The target is a type II toxin-antitoxin system YafQ family toxin from Prevotellaceae.

Target sequence: MELKVTTQFKKDLKRYKHHVNLMNSLEIVLCRLQEEGEVAPEYLPHPLRGDYKDCMECHVMDDFLLIWFDKSEPVIKLLRLGSHAELFGKGKKK

Starting antibody Fv, with its heavy chain (HC) and light chain (LC) each numbered sequentially: VH: EVQLVQSGAEVKKPGASVKVSCKASGYTFTKFLIYWVRQAPGQGLEWIGEINPKSGKANFNEKFKSRATLTVDTSTSTAYLELSSLRSEDTAVYYCARGSYFKYWGQGTLVTVSS VL: DIQMTQSPSSLSASVGDRVTITCKASQNIYFYFAWFQQKPGKAPKGLIYSASRLQSGVPSRFSGSGSGTDFTLTISSLQPEDFATYYCQQNYDEPYTFGQGTKVEIK

Predicted structure:
């Protein structure tokens, strides 16, 4: 699979570039996603609904989530990286 | 065995167009992007763009966007690069490469632009 | 555009030498980085992808390290077939860009 970094994902990365544990975990997750087209089960991957139709989510670590769009094979578009509150806001569901 | 076989060398005059073909074999053509890269004599590598053979969607280096066209023919597993309004600085070896880490490359096509 | 700057531009080495080539990105590209080998008259060949991962069929004397902006290719014991030009590449942001190359020559 070919991972494509979106504009918003770049902004999310910049926000967390100094979070060493998150960046290390993200690298592991992204490498597996690139090589296998899926993340390891321990990262709890699942499909999203609503505003994120056709997207997948996983838990990179703690409360940090990765969101990607996988309906453009052979391309996977990386959409978001952030905390649950940051990505979904107050009163929003995943 | 994965192979990318390109069309033969071309000699063109300034202002002309060239169309380079890249025939893929040994894998499912629509499962990987096709990249196009060029190398001027004695110079480094320059990414021209890419095409998704499943959707036909192409992305370009802005430098080439106005003059380059990328297409595919899935029935023949062939990708095409067309470059128009040729200049002498377009003289280069043009490569196709398969996505997923640029592991497989075509043999290259020399395009010479001279008056 | 993300600039990729290699050092050195060329080097001379003997068979058995440990060779180190560096590449610096003009901005953080995380691990979206690759190394390529090219011999005269041939297409480039992938060596390292995702900064540190060996392409299949590449000898274990090749290794890659680094992340962010600073990356290194190491050949632990140079062999006769390793005399070539080496290119780094970022694939973080379009246009994908290559370093200017490092020529490794026989001493």
């Amino acid at each position: 699979m070919e991972l494509k970094v979106t504009t918003q994902f770049k902004k999310d990365l910049k926000r967390y570039k100094h979070h060493v544990n998150l960046m290390n975990s993200l690298e592991i997750v992204l490498c597996r996603l690139q090589e296998e087209g899926e993340v390891a089960p321990e990262y709890l991957p699942h499909p999203l609904r609503g505003d994120y139709k056709d997207c997948m989510e996983c838990h990179v670590m703690d409360d940090f989530l990765l969101i990607w769009f996988d309906k453009s094979e052979p391309v996977i578009k990386l959409l978001r990286l952030g905390s649950h509150a940051e990505l979904f806001g107050k009163g929003k569901k995943k | 065995e994965v192979q990318l076989v390109q069309s033969g060398a071309e000699v063109k005059k300034p202002g002309a167009s060239v169309k380079v073909s890249c025939k893929a074999s040994g894998y499912t053509f629509t499962k990987f992007l096709i990249y196009w890269v060029r190398q001027a004599p004695g110079q480094g590598l320059e990414w021209i763009g890419e095409i998704n053979p499943k959707s036909g969607k192409a992305n370009f280096n802005e430098k080439f966007k106005s003059r380059a066209t990328l297409t595919v023919d899935t029935s023949t597993s062939t990708a095409y690069l067309e470059l128009s309004s040729l200049r002498s600085e377009d003289t280069a070896v043009y490569y196709c490469a398969r996505g997923s880490y640029f592991k497989y490359w075509g043999q290259g096509t020399l395009v010479t632009v001279s008056s | 555009d993300i600039q990729m700057t290699q050092s050195p531009s060329s080097l001379s080495a003997s068979v058995g030498d440990r060779v180190t080539i560096t590449c610096k990105a003009s901005q953080n590209i995380y691990f979206y980085f690759a190394w390529f080998q090219q011999k005269p008259g041939k297409a480039p060949k992938g060596l390292i992808y995702s900064a540190s991962r060996l392409q299949s069929g590449v000898p274990s004397r090749f290794s890659g390290s680094g992340s962010g902006t600073d990356f290194t290719l190491t050949i632990s014991s140079l062999q006769p077939e390793d005399f070539a030009t080496y290119y780094c590449q970022q694939n973080y942001d379009e246009p994908y860009t290559f370093g200017q190359g490092t020529k490794v020559e026989i001493k």

All structures and outcomes here are computed predictions, untested by experiment.

## Mutant 1: LC D93->E

LC D93, in CDR-L3, rests against the target's K10 and forms a salt bridge with it. Is predicted binding better after D93->E, or not?

Not better; it is about unchanged, so the starting design remains the running best. The longer glutamate keeps the bridge but not the packing, and LC Y30 gains a hydrogen bond to the target's K14 backbone. Either acid seems adequate.

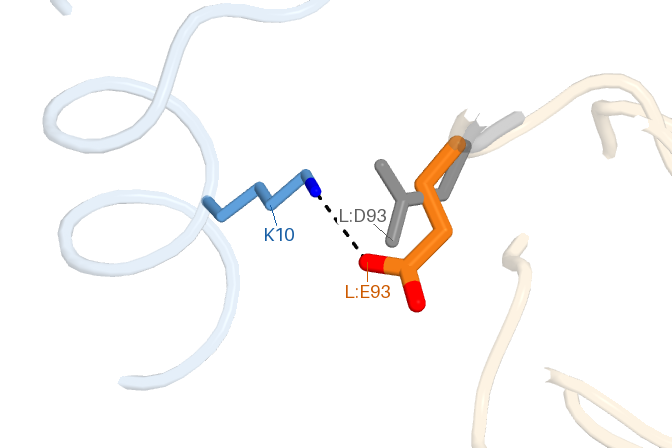
LC D93->E beside target K10, with the old side chain gray, the new one orange and target residues blue. Dashes in these pictures mark polar contacts in a single prediction; a bond that most other predictions lack is treated as absent in the text.

## Mutant 2: HC F32->N

HC F32, in CDR-H1, only grazes the target's P74. Is F32->N a gain, a loss or neutral for predicted binding?

A predicted gain, and it becomes the running best. Asparagine just brushes target E2 and P74. LC Y30 shifts from target M23 to K17 and the K14 backbone, while LC R53 loses its salt bridge to target E35. A small polar residue may suit the acidic E2 better than an underused ring, though the contacts leave the cause unclear.

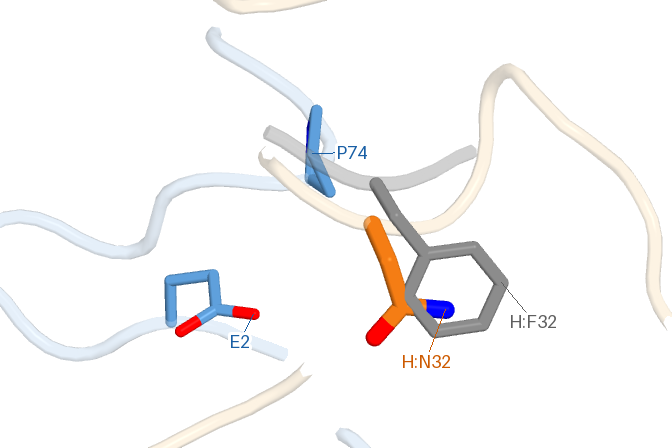
HC F32->N near target E2 and P74.

## Mutant 3: HC Y101->L

HC Y101, in CDR-H3, lies against the target's Q34 and hydrogen-bonds to it. Would Y101->L likely compromise the binder's hold?

Unlikely; the predicted hold stays about the same, and tyrosine is kept. Leucine preserves the packing without the hydrogen bond, and LC Y49 settles against target E35. Covering Q34 may matter more than bonding to it.

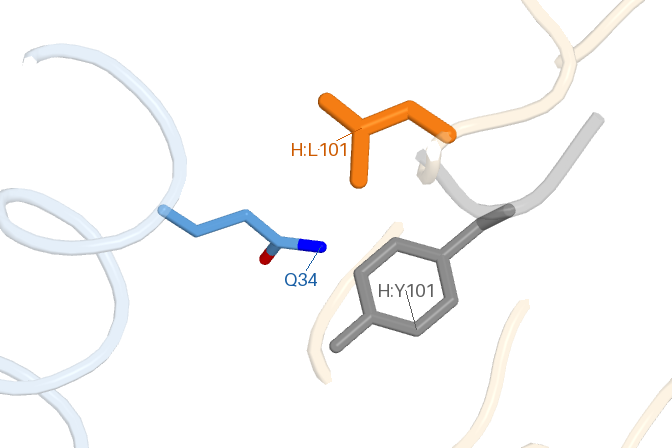
HC Y101->L beside target Q34.

## Mutant 4: HC A58->T

HC A58, in CDR-H2, has no lasting contact with the target. Is predicted binding gained or reduced with A58->T?

Gained, in the model, and the replacement is carried forward. Threonine makes no lasting contact either. LC R53 acquires a salt bridge to target E27, while HC Y35 loses its hydrogen bond to target E2. Any benefit is presumably indirect, perhaps through the loop's shape.

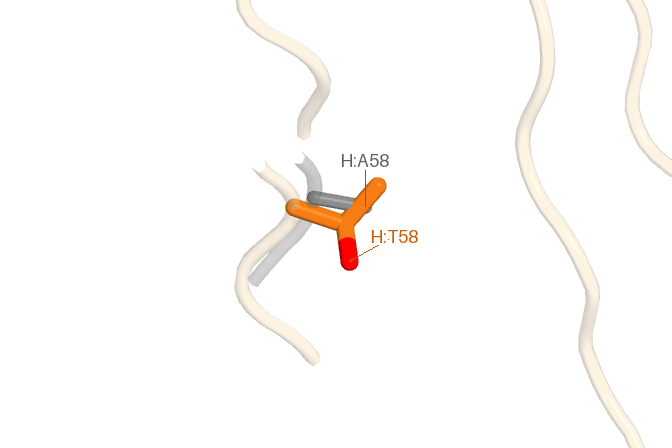
HC A58->T, with no target residue close enough to draw.

## Mutant 5: LC Y49->D

LC Y49, a framework residue, hydrogen-bonds to the target's E35. Is predicted binding better after Y49->D, or not?

Not. It is computed to be worse than the running best, so tyrosine stays. Aspartate loses touch with the target, and LC R53 swings from target E27 toward C31 and E35. The new side chain is probably too short, and its charge offers a glutamate nothing.

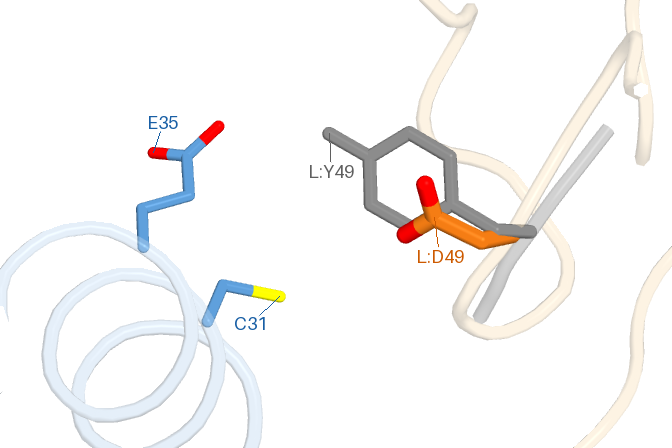
LC Y49->D near target C31 and E35.

## Mutant 6: HC G99->S

HC G99, in CDR-H3, lightly touches the target's E2. Does G99->S count as a gain, a loss or neutral in predicted binding?

A predicted loss; glycine remains. Serine presses against E2, but hydrogen bonds present in the running best disappear, from HC N32 to E2 and from HC S100 to target Q34. Even a small side chain seems to crowd this polar network.

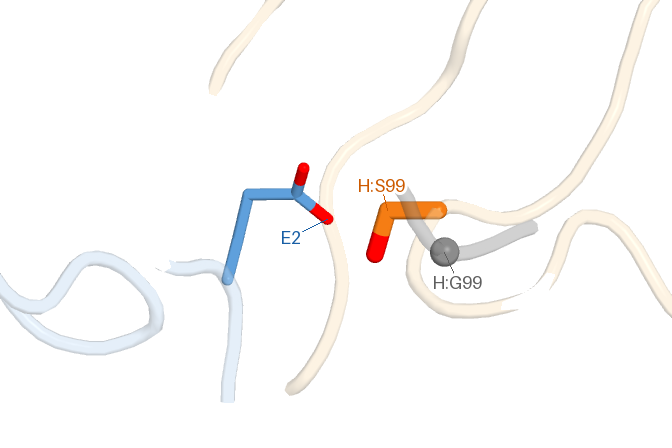
HC G99->S beside target E2.

## Mutant 7: HC K31->H

In the running best, HC K31 of CDR-H1 lies along the target's E73 and forms a salt bridge with it. Would K31->H likely compromise the hold?

Yes, the predicted hold weakens, and lysine is retained. Histidine merely skims target P74. Shorter and mostly uncharged at neutral pH, it is probably a poor partner for this acidic loop.

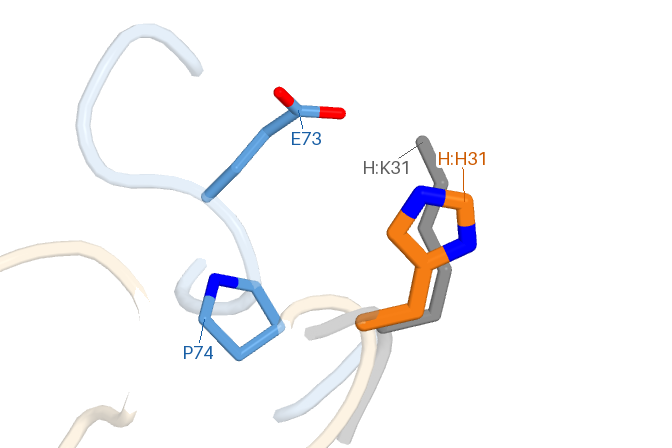
HC K31->H near target E73 and P74.

## Mutant 8: LC Y49->S

LC Y49 still supplies its hydrogen bond to the target's E35. Is predicted binding gained or reduced with Y49->S?

Reduced, in the model, so the running best stands. Serine makes no lasting contact, and LC R53 again loses target E27, although HC Y35 regains target E2. Since neutral serine and acidic aspartate both fall short, the likely cause is the loss of tyrosine's reach and bulk.

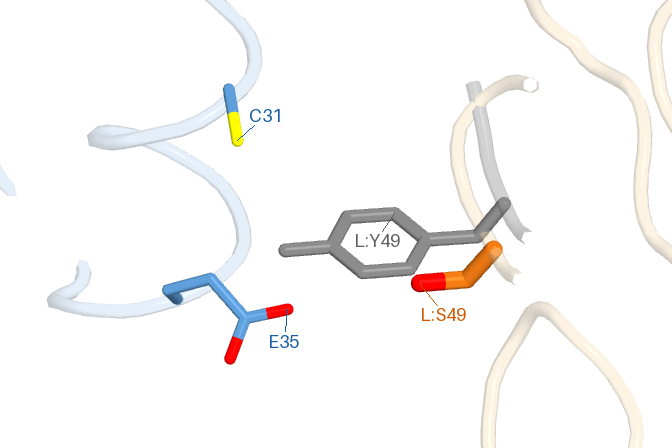
LC Y49->S near target C31 and E35.

## Mutant 9: LC Y32->W

LC Y32, in CDR-L1, sits against the target's V5. Is predicted binding better after Y32->W, or not?

Better, yes, by a large predicted margin, making this the running best. Tryptophan keeps V5 and extends to target L13 and L30, while HC Y35 recovers its hydrogen bond to target E2. The larger ring probably fills a hydrophobic patch between strand and helices that tyrosine only partly covers.

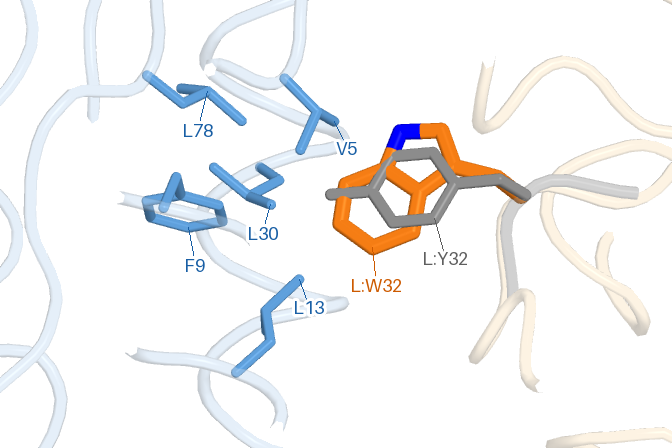
LC Y32->W among target V5, F9, L13, L30 and L78.

## Mutant 10: HC Y35->D

HC Y35, in CDR-H1, hydrogen-bonds to the target's E2. Is Y35->D a gain, a loss or neutral for predicted binding?

A predicted loss, and it is discarded. Aspartate holds no contact, and other links go too: HC N32 with target E2, LC F31 with target L26 and LC S50 with target E27. Mutant 4 is favored despite losing the Y35 bond, so the missing ring or the negative charge near E2 probably contributes.

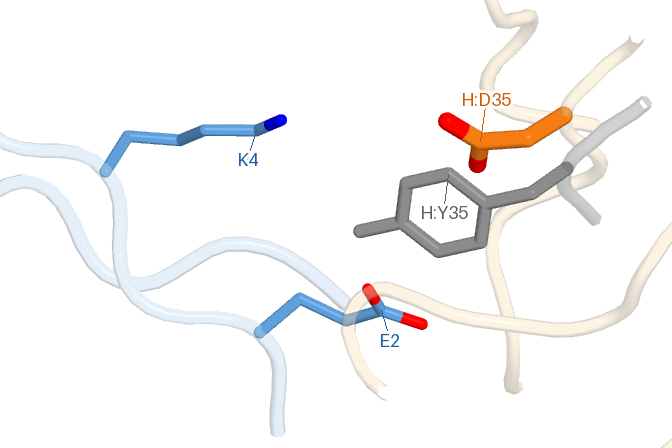
HC Y35->D near target E2 and K4.

## Mutant 11: LC Y92->F

LC Y92, in CDR-L3, nestles against the target's V5, K10 and L13. Would Y92->F likely compromise the hold?

Unlikely; the modelled hold is about the same, and the running best is unchanged. Phenylalanine touches the same residues, suggesting that the ring does the work and the hydroxyl is dispensable.

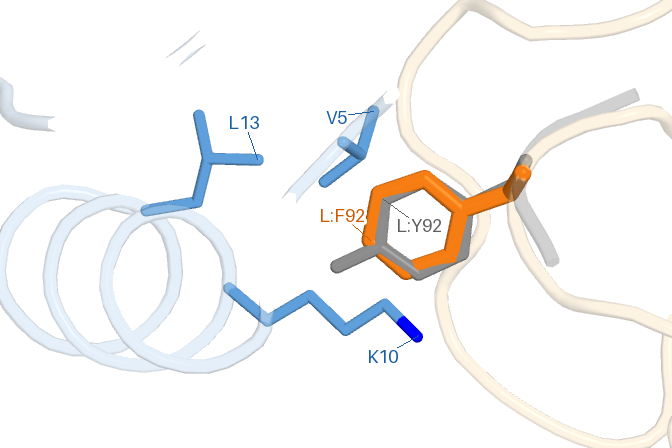
LC Y92->F against target V5, K10 and L13.

## Mutant 12: LC F31->Y

LC F31, in CDR-L1, lies across the target's helical L26, E27 and L30. Is predicted binding gained or reduced with F31->Y?

Reduced, by prediction, so phenylalanine stays. Tyrosine keeps only E27, and the hydrogen bonds from HC Y101 to target Q34 and from LC S50 to E27 vanish. The added hydroxyl probably fits poorly against the leucines and displaces the ring.

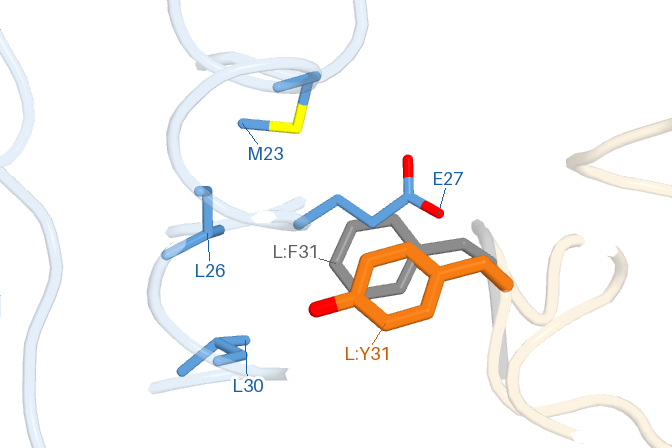
LC F31->Y beside target M23, L26, E27 and L30.

## Mutant 13: HC S100->K

HC S100, in CDR-H3, hydrogen-bonds to the target's E2 and Q34, and also holds E2 through its backbone. Is predicted binding better after S100->K, or not?

Not. It is predicted to be worse, and serine is kept. Lysine retains the backbone bond, lies along E2 and bonds to the target's L3 backbone, but forms no salt bridge. LC S50 switches from target E27 to Q34, HC N32 loses E2, and LC F31 loses target L26. The long side chain seems to disrupt a spot sized for serine.

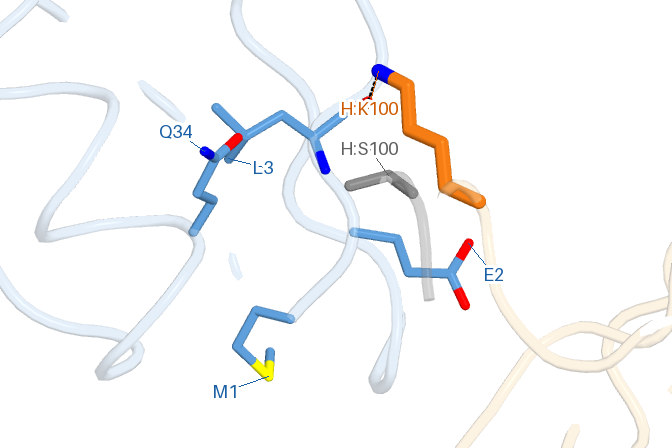
HC S100->K among target M1, E2, L3 and Q34.

## Mutant 14: HC Y101->R

HC Y101 still rests against the target's Q34 and hydrogen-bonds to it. Does Y101->R count as a gain, a loss or neutral in predicted binding?

Roughly neutral in the model, so it is not adopted. Arginine covers Q34, bonds to the target's C31 backbone and forms a salt bridge with its E35, but LC Y49 loses its bond to E35. The changes may cancel. Like leucine, arginine preserves the Q34 packing, which may be what counts.

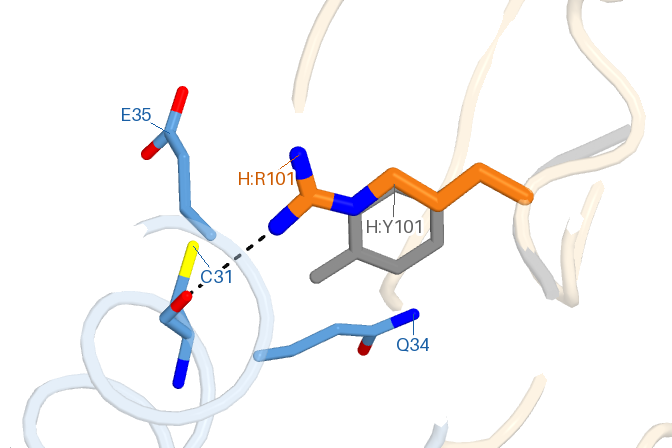
HC Y101->R near target C31, Q34 and E35.

## Mutant 15: HC L33->R

HC L33, in CDR-H1, fits against the target's E2, P74 and V75, with a backbone hydrogen bond to E2. Would L33->R likely compromise the hold?

Yes, the predicted hold is far weaker, and leucine remains. Arginine adds a salt bridge to E2 but gives up P74. HC N32 and HC S100 each lose a hydrogen bond to E2, and HC E50 loses its bridge to target K4. A bulky charge in this partly hydrophobic niche apparently disrupts more than it adds.

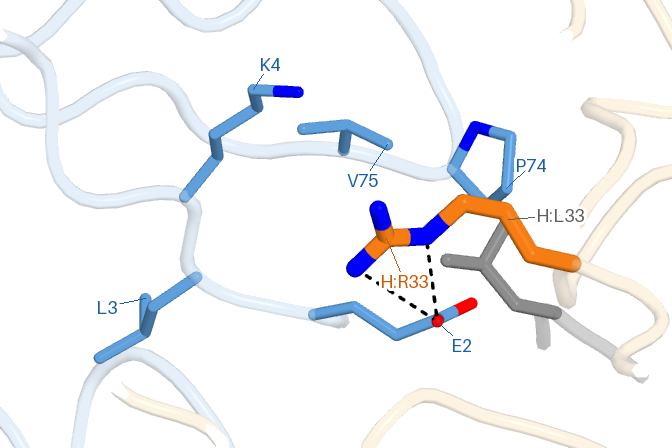
HC L33->R among target E2, L3, K4, P74 and V75.

## What this target wants

The overall best is mutant 9, which carries HC F32->N, HC A58->T and LC Y32->W and is predicted to bind far better than the starting design.

Final sequences: VH: EVQLVQSGAEVKKPGASVKVSCKASGYTFTKNLIYWVRQAPGQGLEWIGEINPKSGKTNFNEKFKSRATLTVDTSTSTAYLELSSLRSEDTAVYYCARGSYFKYWGQGTLVTVSS VL: DIQMTQSPSSLSASVGDRVTITCKASQNIYFWFAWFQQKPGKAPKGLIYSASRLQSGVPSRFSGSGSGTDFTLTISSLQPEDFATYYCQQNYDEPYTFGQGTKVEIK

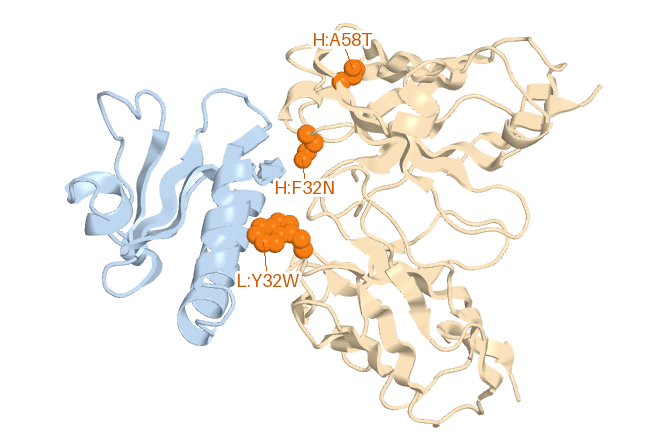
The final complex, with the target pale blue, the binder pale orange and the replaced side chains as orange spheres.

The predictions favor aromatic cover for the target's hydrophobic V5, L13, L26 and L30: tryptophan at LC 32, phenylalanine at LC 31 and either tyrosine or phenylalanine at LC 92.

Around target E2, they favor neutral hydrogen-bonding partners, HC N32, Y35 and S100, with glycine leaving room at HC 99 and leucine at HC 33 reaching target P74 and V75. Threonine at HC 58 seems to help indirectly.

Elsewhere, the favored design pairs opposite charges: HC K31 and K54 with target E73, HC E50 and LC E94 with target K4, LC R53 with target E27, and either acid at LC 93 with target K10. Target E35 suits a long tyrosine at LC 49, while HC 101 accepts tyrosine, leucine or arginine over target Q34.

The predictions disfavor new bulk or charge around E2, even a complementary charge, as well as a hydroxyl on LC F31 and shorter side chains at LC 49 or HC 31.